Interface mutations in a minibinder against a CaMKII association-domain protein

The site posed a problem of mixed chemistry. Its largely helical surface combined small residues and accessible backbone groups with hydrophobic, polar and charged side chains, so a binder had to cover nonpolar patches while satisfying the polar groups between them. The target was a Rhodospirillaceae bacterium protein containing a calcium/calmodulin-dependent protein kinase II (CaMKII) association domain. Every structure and outcome described here was computed, not measured.

Target sequence: MKAVEFAANWVGVVNKKSVTQILGLYSESATLLPTFSAVPAKGHNQIETYFRKLLSRDAVAVELDDGSVSVDDISANIRATYGTYTFLYSEQGVQKSFPARFTFVLDTDKLAPIIHHHSSLIPPSP

Starting binder: SDEILLFRVLYYVLNNDDMSDEQKVKNMRKFVIKMFPNISKKDLDDFMSAFKEVIKEIEENDEKDPQEYFDKKIELIDKLDKILVEILKKQ

Predicted structure:
């Protein structure tokens, strides 16, 4: 699988709504700076807690922005894959939309390639 | 946990562009036997038959939209993951 394709795969895995499968993509010592929490999640226990809370929301989904993905080759086995996606969920039957910027730091030598994931809401214009 | 490992290995093998179909089958069989040393012949054969069929279905996947293409692939991997999880529950 090419590094540029990883974000689409991650979106597909998240939309299956299995926390176990999501954790399969993160290395045991991965760090997540998540969209909907101010506190970094380090390691599987904290990342699991975050995703269980995220996935408990009504009609939660993620949509990748087509054509937004870029890849920087950091080293022979390290890729920085970045772009934009949108989190969606409903509150009292009203769908809400949360555009966000992401970076995945991938170790292509690992079965679980995510060693770092940063996801933040898109800031207002300067 | 063992459930996380099952999906991780399935995802890795089925997304590995450097493995031939024969290598994917051989590596997956070796993994399943190592993971489940007391697996019945029937369960091993049934899983390996499903695994080979998923390889073929991934190769025949003609979805034109990139996200739908990867969603179909992940759906097929999830199907195999569910089979392995049921085998795990028997242990």
């Amino acid at each position: 699988m090419k590094a540029v394709e990883f974000a689409a795969n991650w979106v597909g895995v998240v939309n299956k709504k299995s926390v176990t499968q999501i954790l399969g993509l993160y290395s045991e010592s991965a760090t997540l700076l998540p969209t909907f929490s101010a506190v970094p999640a380090k390691g599987h226990n904290q990342i699991e807690t975050y995703f269980r809370k995220l996935l408990s929301r009504d009609a939660v989904a993620v949509e990748l922005d087509d054509g937004s993905v870029s890849v920087d080759d950091i080293s022979a086995n390290i890729r920085a894959t970045y772009g934009t996606y949108t989190f969606l969920y409903s509150e009292q039957g009203v769908q809400k939309s949360f555009p966000a910027r992401f970076t995945f730091v991938l170790d292509t030598d690992k079965l679980a390639p995510i060693i770092h994931h940063h996801s933040s809401l898109i800031p207002p214009s300067p | 946990s063992d459930e996380i490992l099952l999906f991780r290995v399935l995802y890795y093998v089925l997304n590995n562009d450097d493995m031939s179909d024969e290598q994917k089958v051989k590596n997956m069989r070796k993994f399943v036997i190592k993971m489940f040393p007391n697996i019945s012949k029937k369960d091993l054969d049934d899983f390996m038959s499903a695994f080979k069929e998923v390889i073929k279905e991934i190769e025949e996947n003609d979805e034109k939209d990139p996200q739908e293409y990867f969603d179909k692939k992940i759906e097929l991997i999830d199907k195999l993951d569910k089979i392995l999880v049921e085998i795990l529950k028997k242990q």

The 91-residue binder met the target mainly through its helices 1 and 4. All mutations were in the binder, and each variant was built on and compared with the template, the best design at that point.

(1) R29E + I74V was predicted to be beneficial and became the template. Position 29, in helix 2, made no stable target contact with either charge. In helix 4, the smaller valine lay against target G12, V13 and K16, as isoleucine had. The contacts did not explain the gain, and neither mutation could be credited alone.

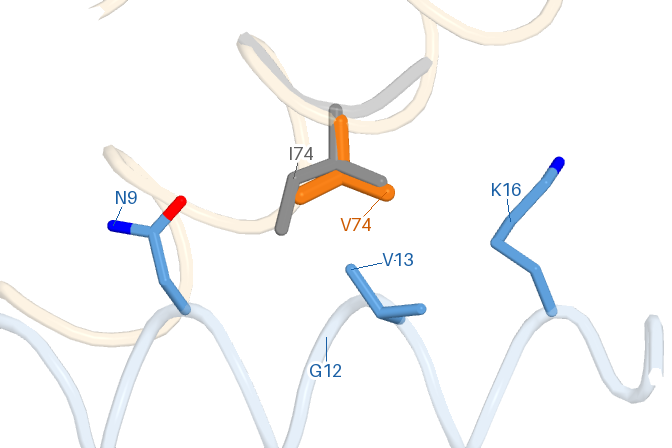
I74V beside target N9, G12, V13 and K16, with the old side chain in gray, the new one in orange and target residues in blue. Here and below, any dashes link polar atoms that lie close in one sampled model; only those that persist from model to model count as bonds in the text.

(2) Q67N was predicted to be severely damaging. The glutamine, in helix 4, had hydrogen-bonded to the backbone of target A8 and rested against A8 and V11, whereas the variant could not be placed reliably. Asparagine kept the amide but was one methylene shorter, perhaps too short to reach that backbone.

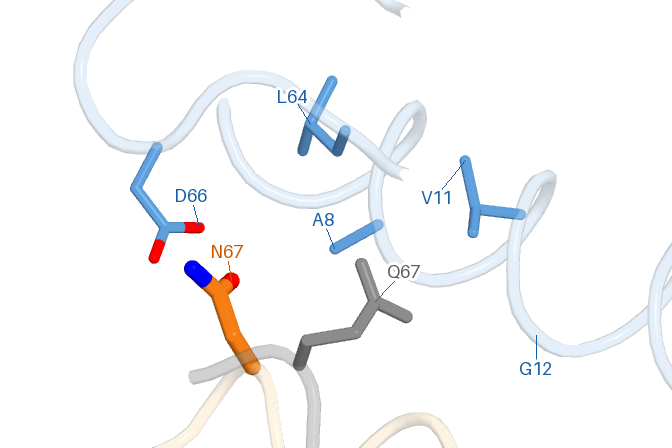
Q67N, superimposed on the template's pose, near target A8, V11 and G12.

(3) The prediction for D78E was strongly deleterious. In helix 4, aspartate had packed and formed a salt bridge with target K16 and hydrogen-bonded to target Q21. Glutamate merely lay against Q21, and binder Q67 lost its hold on target A8. With the charge unchanged, the extra length probably misplaced the carboxylate.

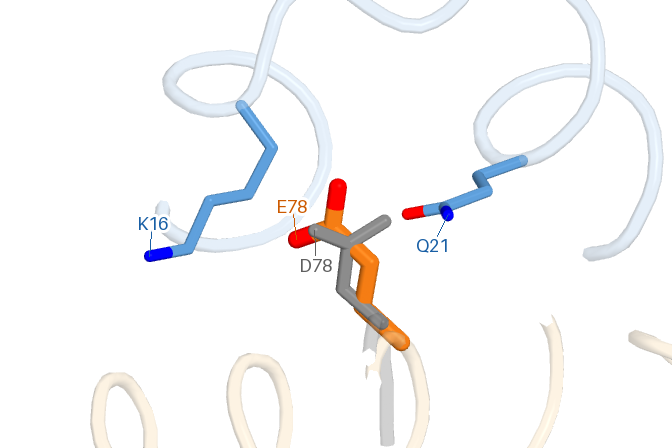
D78E with target K16 and Q21.

(4) Y12V + Q67I + V74E was predicted to be very harmful, and no dependable pose emerged. The mutations shrank the helix 1 side chain that had covered target L111, removed the amide that bonded to target A8, and put a charge where valine had met target G12 and V13. Any of these could have contributed.

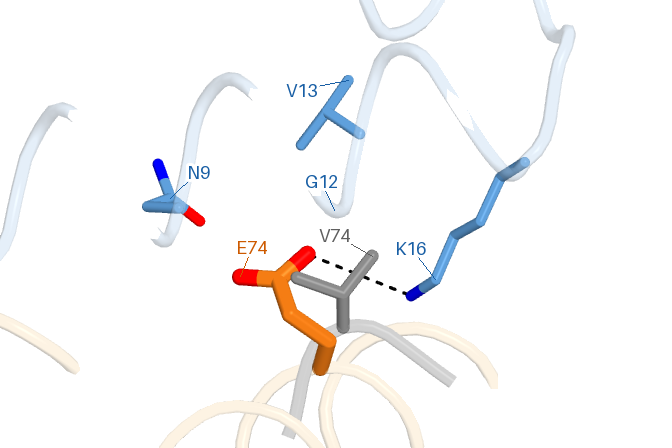
V74E with target N9, G12, V13 and K16.

(5) D81H was predicted to be advantageous and was carried forward. Histidine, in helix 4, kept the aspartate's hydrogen bond to target Q21 and also packed against that residue, which may have helped. Binder R8 meanwhile exchanged contact with target L111 for packing on G24 and a hydrogen bond to H44.

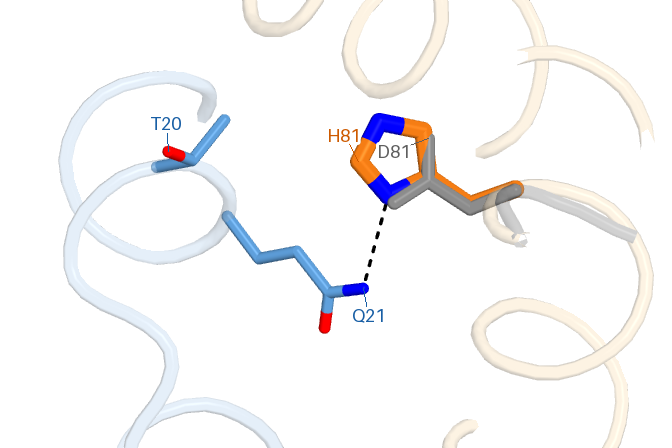
D81H with target T20 and Q21.

(6) F7L + Q67K was predicted to be highly deleterious, leaving the binding mode uncertain. F7, in helix 1, had laid its ring against target V13 and Q21, and leucine offered less surface. Lysine replaced the neutral amide at target A8 with a flexible, charged chain. The two effects could not be separated.

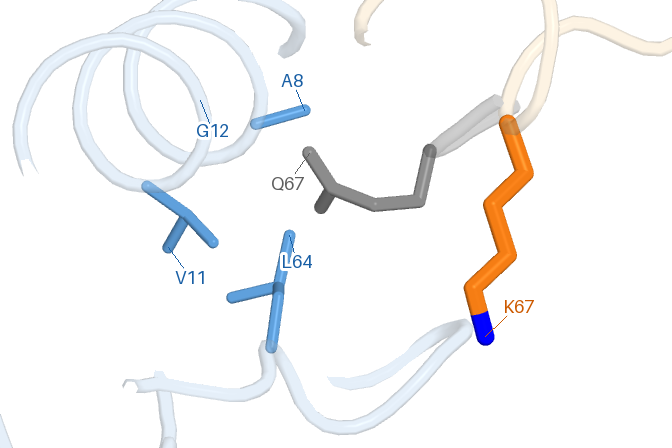
Q67K, overlaid on the template's pose, near target A8, V11, G12 and L64.

(7) H81Q was predicted to be severely harmful. Glutamine retained the hydrogen bond to target Q21 but not the packing, while binder F7 gained contact with target L25. Loss of the ring may have mattered, but such modest contact changes did not account for so large a decline.

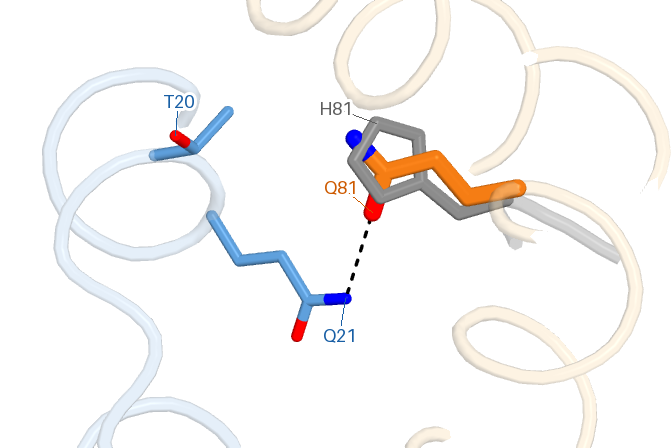
H81Q with target T20 and Q21.

(8) Together, E3L + Y12I + F70A were predicted to be damaging. In helix 1, position 3 still only grazed target T20, and isoleucine preserved the contact with target L111. In helix 4, alanine kept the phenylalanine's contacts with target A8 and N9 but no longer reached E5, which now had the like-charged binder D17 nearby. Binder I4, R8 and H81 also lost contacts. Removal of the ring at position 70 was a plausible but unisolated cause.

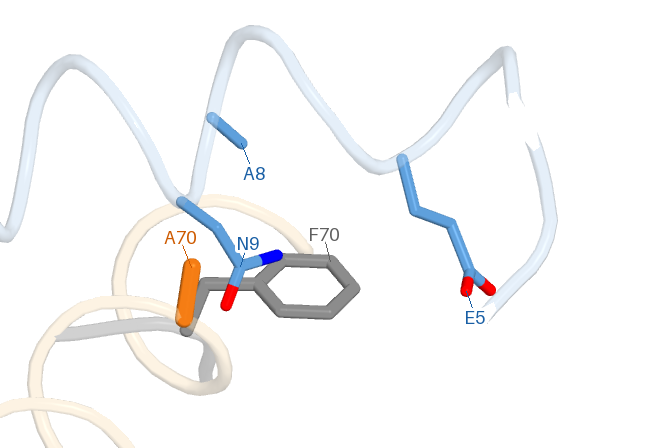
F70A with target E5, A8 and N9.

(9) E3T + F7Y + Q67H was predicted to be strongly damaging and gave no reliable complex. E3 had been peripheral, but F7Y added a hydroxyl to the ring beside target V13 and Q21. Histidine at 67 could donate a hydrogen bond, though its rigid ring may not have matched the glutamine's reach to target A8.

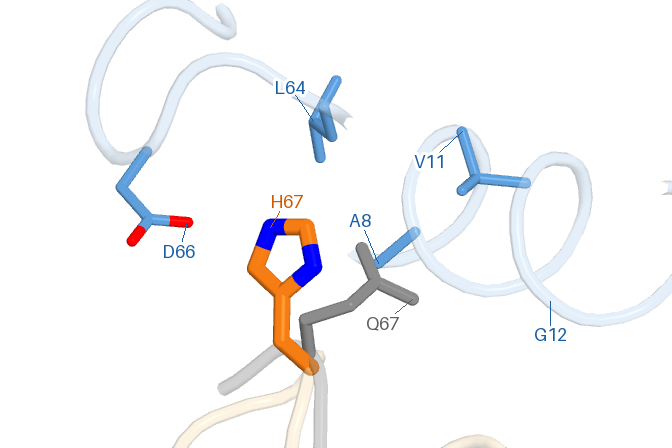
Q67H with target A8, V11, G12 and L64.

(10) E75D was predicted to be neutral, and the template was retained. In helix 4, glutamate had made no lasting target contact, whereas aspartate formed a salt bridge with target K16. Binder R8 lost its hydrogen bond to the target G24 backbone, possibly offsetting the new ion pair.

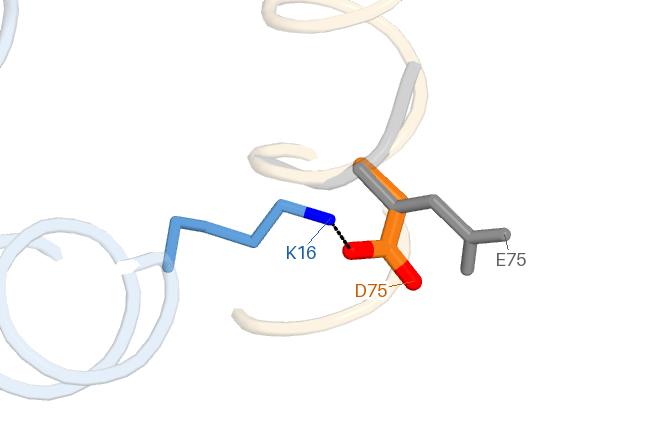
D75 from the E75D mutation, beside target K16.

(11) R8K + Q67K + D78G was predicted to be very harmful. Lysine at position 8, in helix 1, kept the arginine's salt bridge with target E28 and its packing on G24 and A112, but lost the hydrogen bonds to H44 and to the G24 and Y26 backbone. Binder K67 made no stable contact, and G78 gave up target K16 and scarcely reached Q21. Polar anchors thus disappeared from both helices at once.

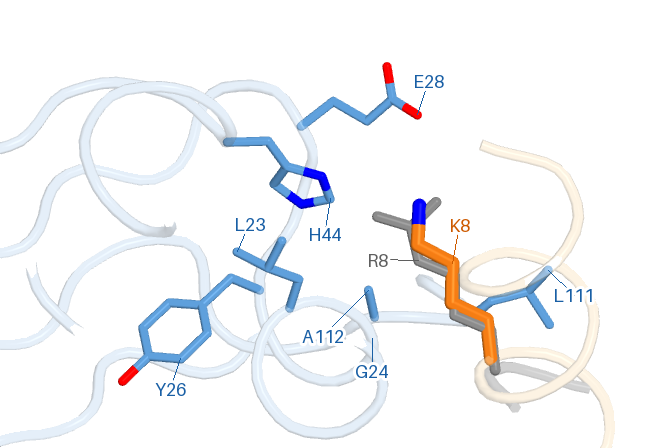
R8K with target G24, Y26, E28, H44 and A112.

(12) For R8K + V74M, the predicted effect was severely deleterious, with no trustworthy pose. Lysine lacked the branched hydrogen-bonding head with which arginine had engaged target G24, Y26 and H44. Methionine may have been too long for the valine's place against target G12 and V13. Neither explanation was tested alone.

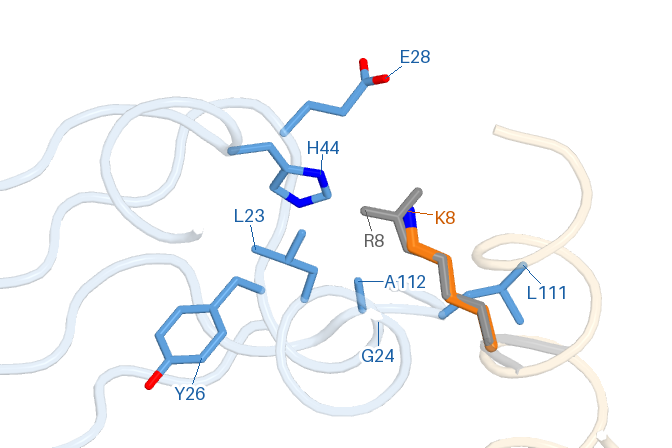
R8K among target G24, Y26, E28, H44 and L111.

(13) R8Q + Y11N + F70Y was predicted to be helpful and became the template. Glutamine kept the backbone hydrogen bond and packing at target G24 but gave up the arginine's other contacts, including the E28 salt bridge. In helix 1, asparagine only brushed target N9 and L25, where tyrosine had packed. Binder Y70 added packing on target M1 and a hydrogen bond to E5. Binder F7 moved from target V13 to G24 and L25, binder E75 paired with target K16, and binder H81 stopped packing on target Q21. The gain may have reflected this overall resettling and could not be assigned to one mutation.

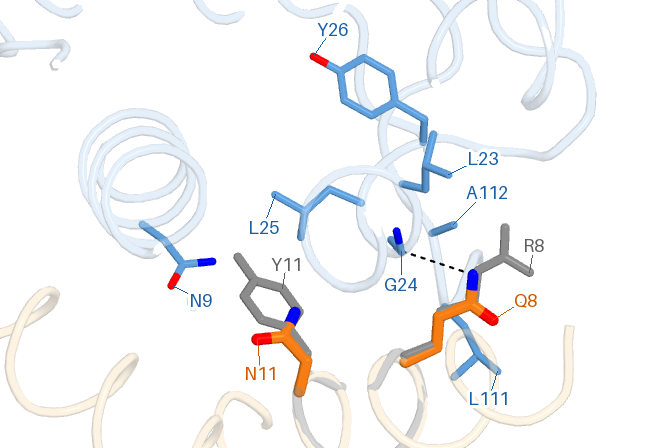
R8Q and Y11N with target N9, G24, L25, Y26 and A112.

(14) M35K + E59N + Y70F was predicted to be tolerated and was not adopted. Positions 35 and 59, in helices 2 and 3, had no persistent target contact before or after. Phenylalanine lost the hydrogen bond to target E5 and the contact with M1 but still covered E5, A8 and N9, suggesting that the hydroxyl was dispensable.

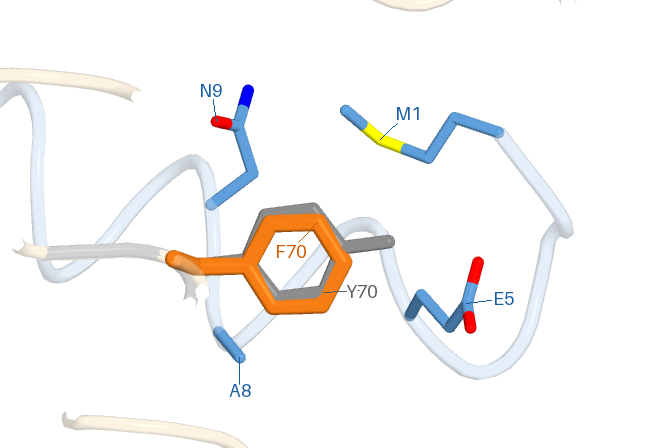
Y70F with target M1, E5, A8 and N9.

(15) E3D + Q8E + D71E was predicted to be highly damaging, and the binder's position became uncertain. Binder E3 and D71 had only skimmed target T20 and G12, respectively. Q8E replaced the amide that bonded to the target G24 backbone with a carboxylate, which could not donate a hydrogen bond. This was a likely cause, although it was not isolated.

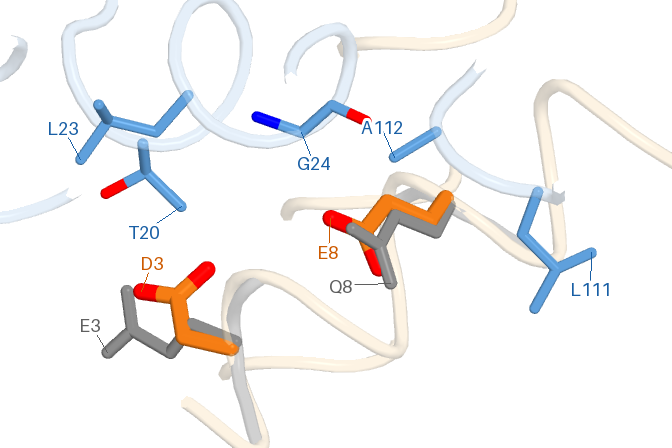
Q8E and E3D, superimposed on the template's pose, near target T20, L23, G24 and A112.

(16) The reversion H81D was predicted to be harmless but no improvement, so histidine stayed. Both residues hydrogen-bonded to target Q21. Binder I4 gained contact with target H44, while binder F7 lost target L25 and binder Q8 lost its bond to target G24. Histidine no longer packed on Q21 in this template, which may explain why its earlier advantage had vanished.

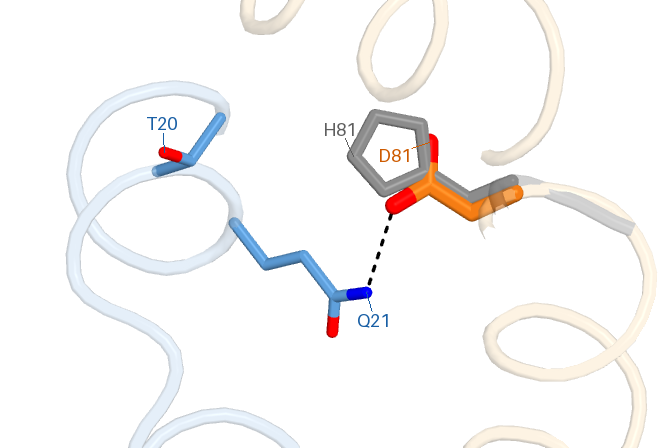
H81D with target T20 and Q21.

Variant 13 was the best design overall. It carried R8Q + Y11N + R29E + F70Y + I74V + D81H, had a confidently modelled interface, and was predicted to be far better than the starting binder.

Final binder: SDEILLFQVLNYVLNNDDMSDEQKVKNMEKFVIKMFPNISKKDLDDFMSAFKEVIKEIEENDEKDPQEYYDKKVELIDKLHKILVEILKKQ

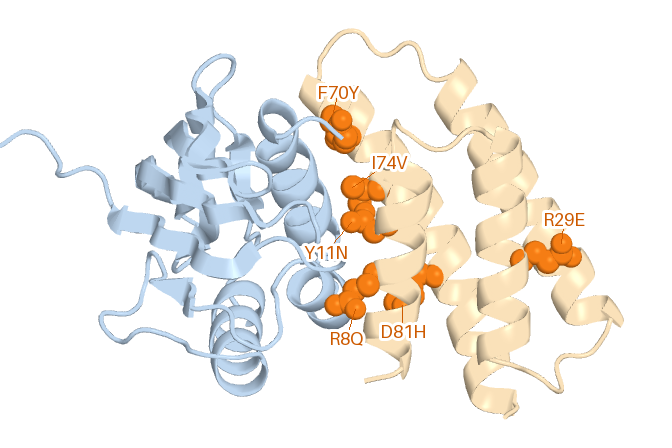
The final complex, with the target in pale blue, the binder in pale orange and side chains that differ from the start as orange spheres.

On helix 4, the predictions favored Q67 against the backbone of target A8, an aromatic ring at 70 over target E5, A8 and N9, a compact hydrophobic residue at 74 against target G12 and V13, and D78 between target K16 and Q21. Histidine or aspartate at 81 suited target Q21, whereas glutamine did not. On helix 1, they favored a glutamine or arginine donor at 8 for the target G24 backbone, with the target E28 salt bridge optional. Nonpolar surface from binder I4, F7 and Y12 covered target L23, L25 and L111, while binder N15 and D17 bonded to the target M1 backbone.

The predictions argued most directly against changing side-chain length at 67 or 78, even with the functional group preserved, and every variant that replaced Q67 fared much worse. Lysine or glutamate at 8, substitutions at 7, alanine at 70, and methionine or glutamate at 74 also appeared unfavorable, although each was seen only alongside other mutations.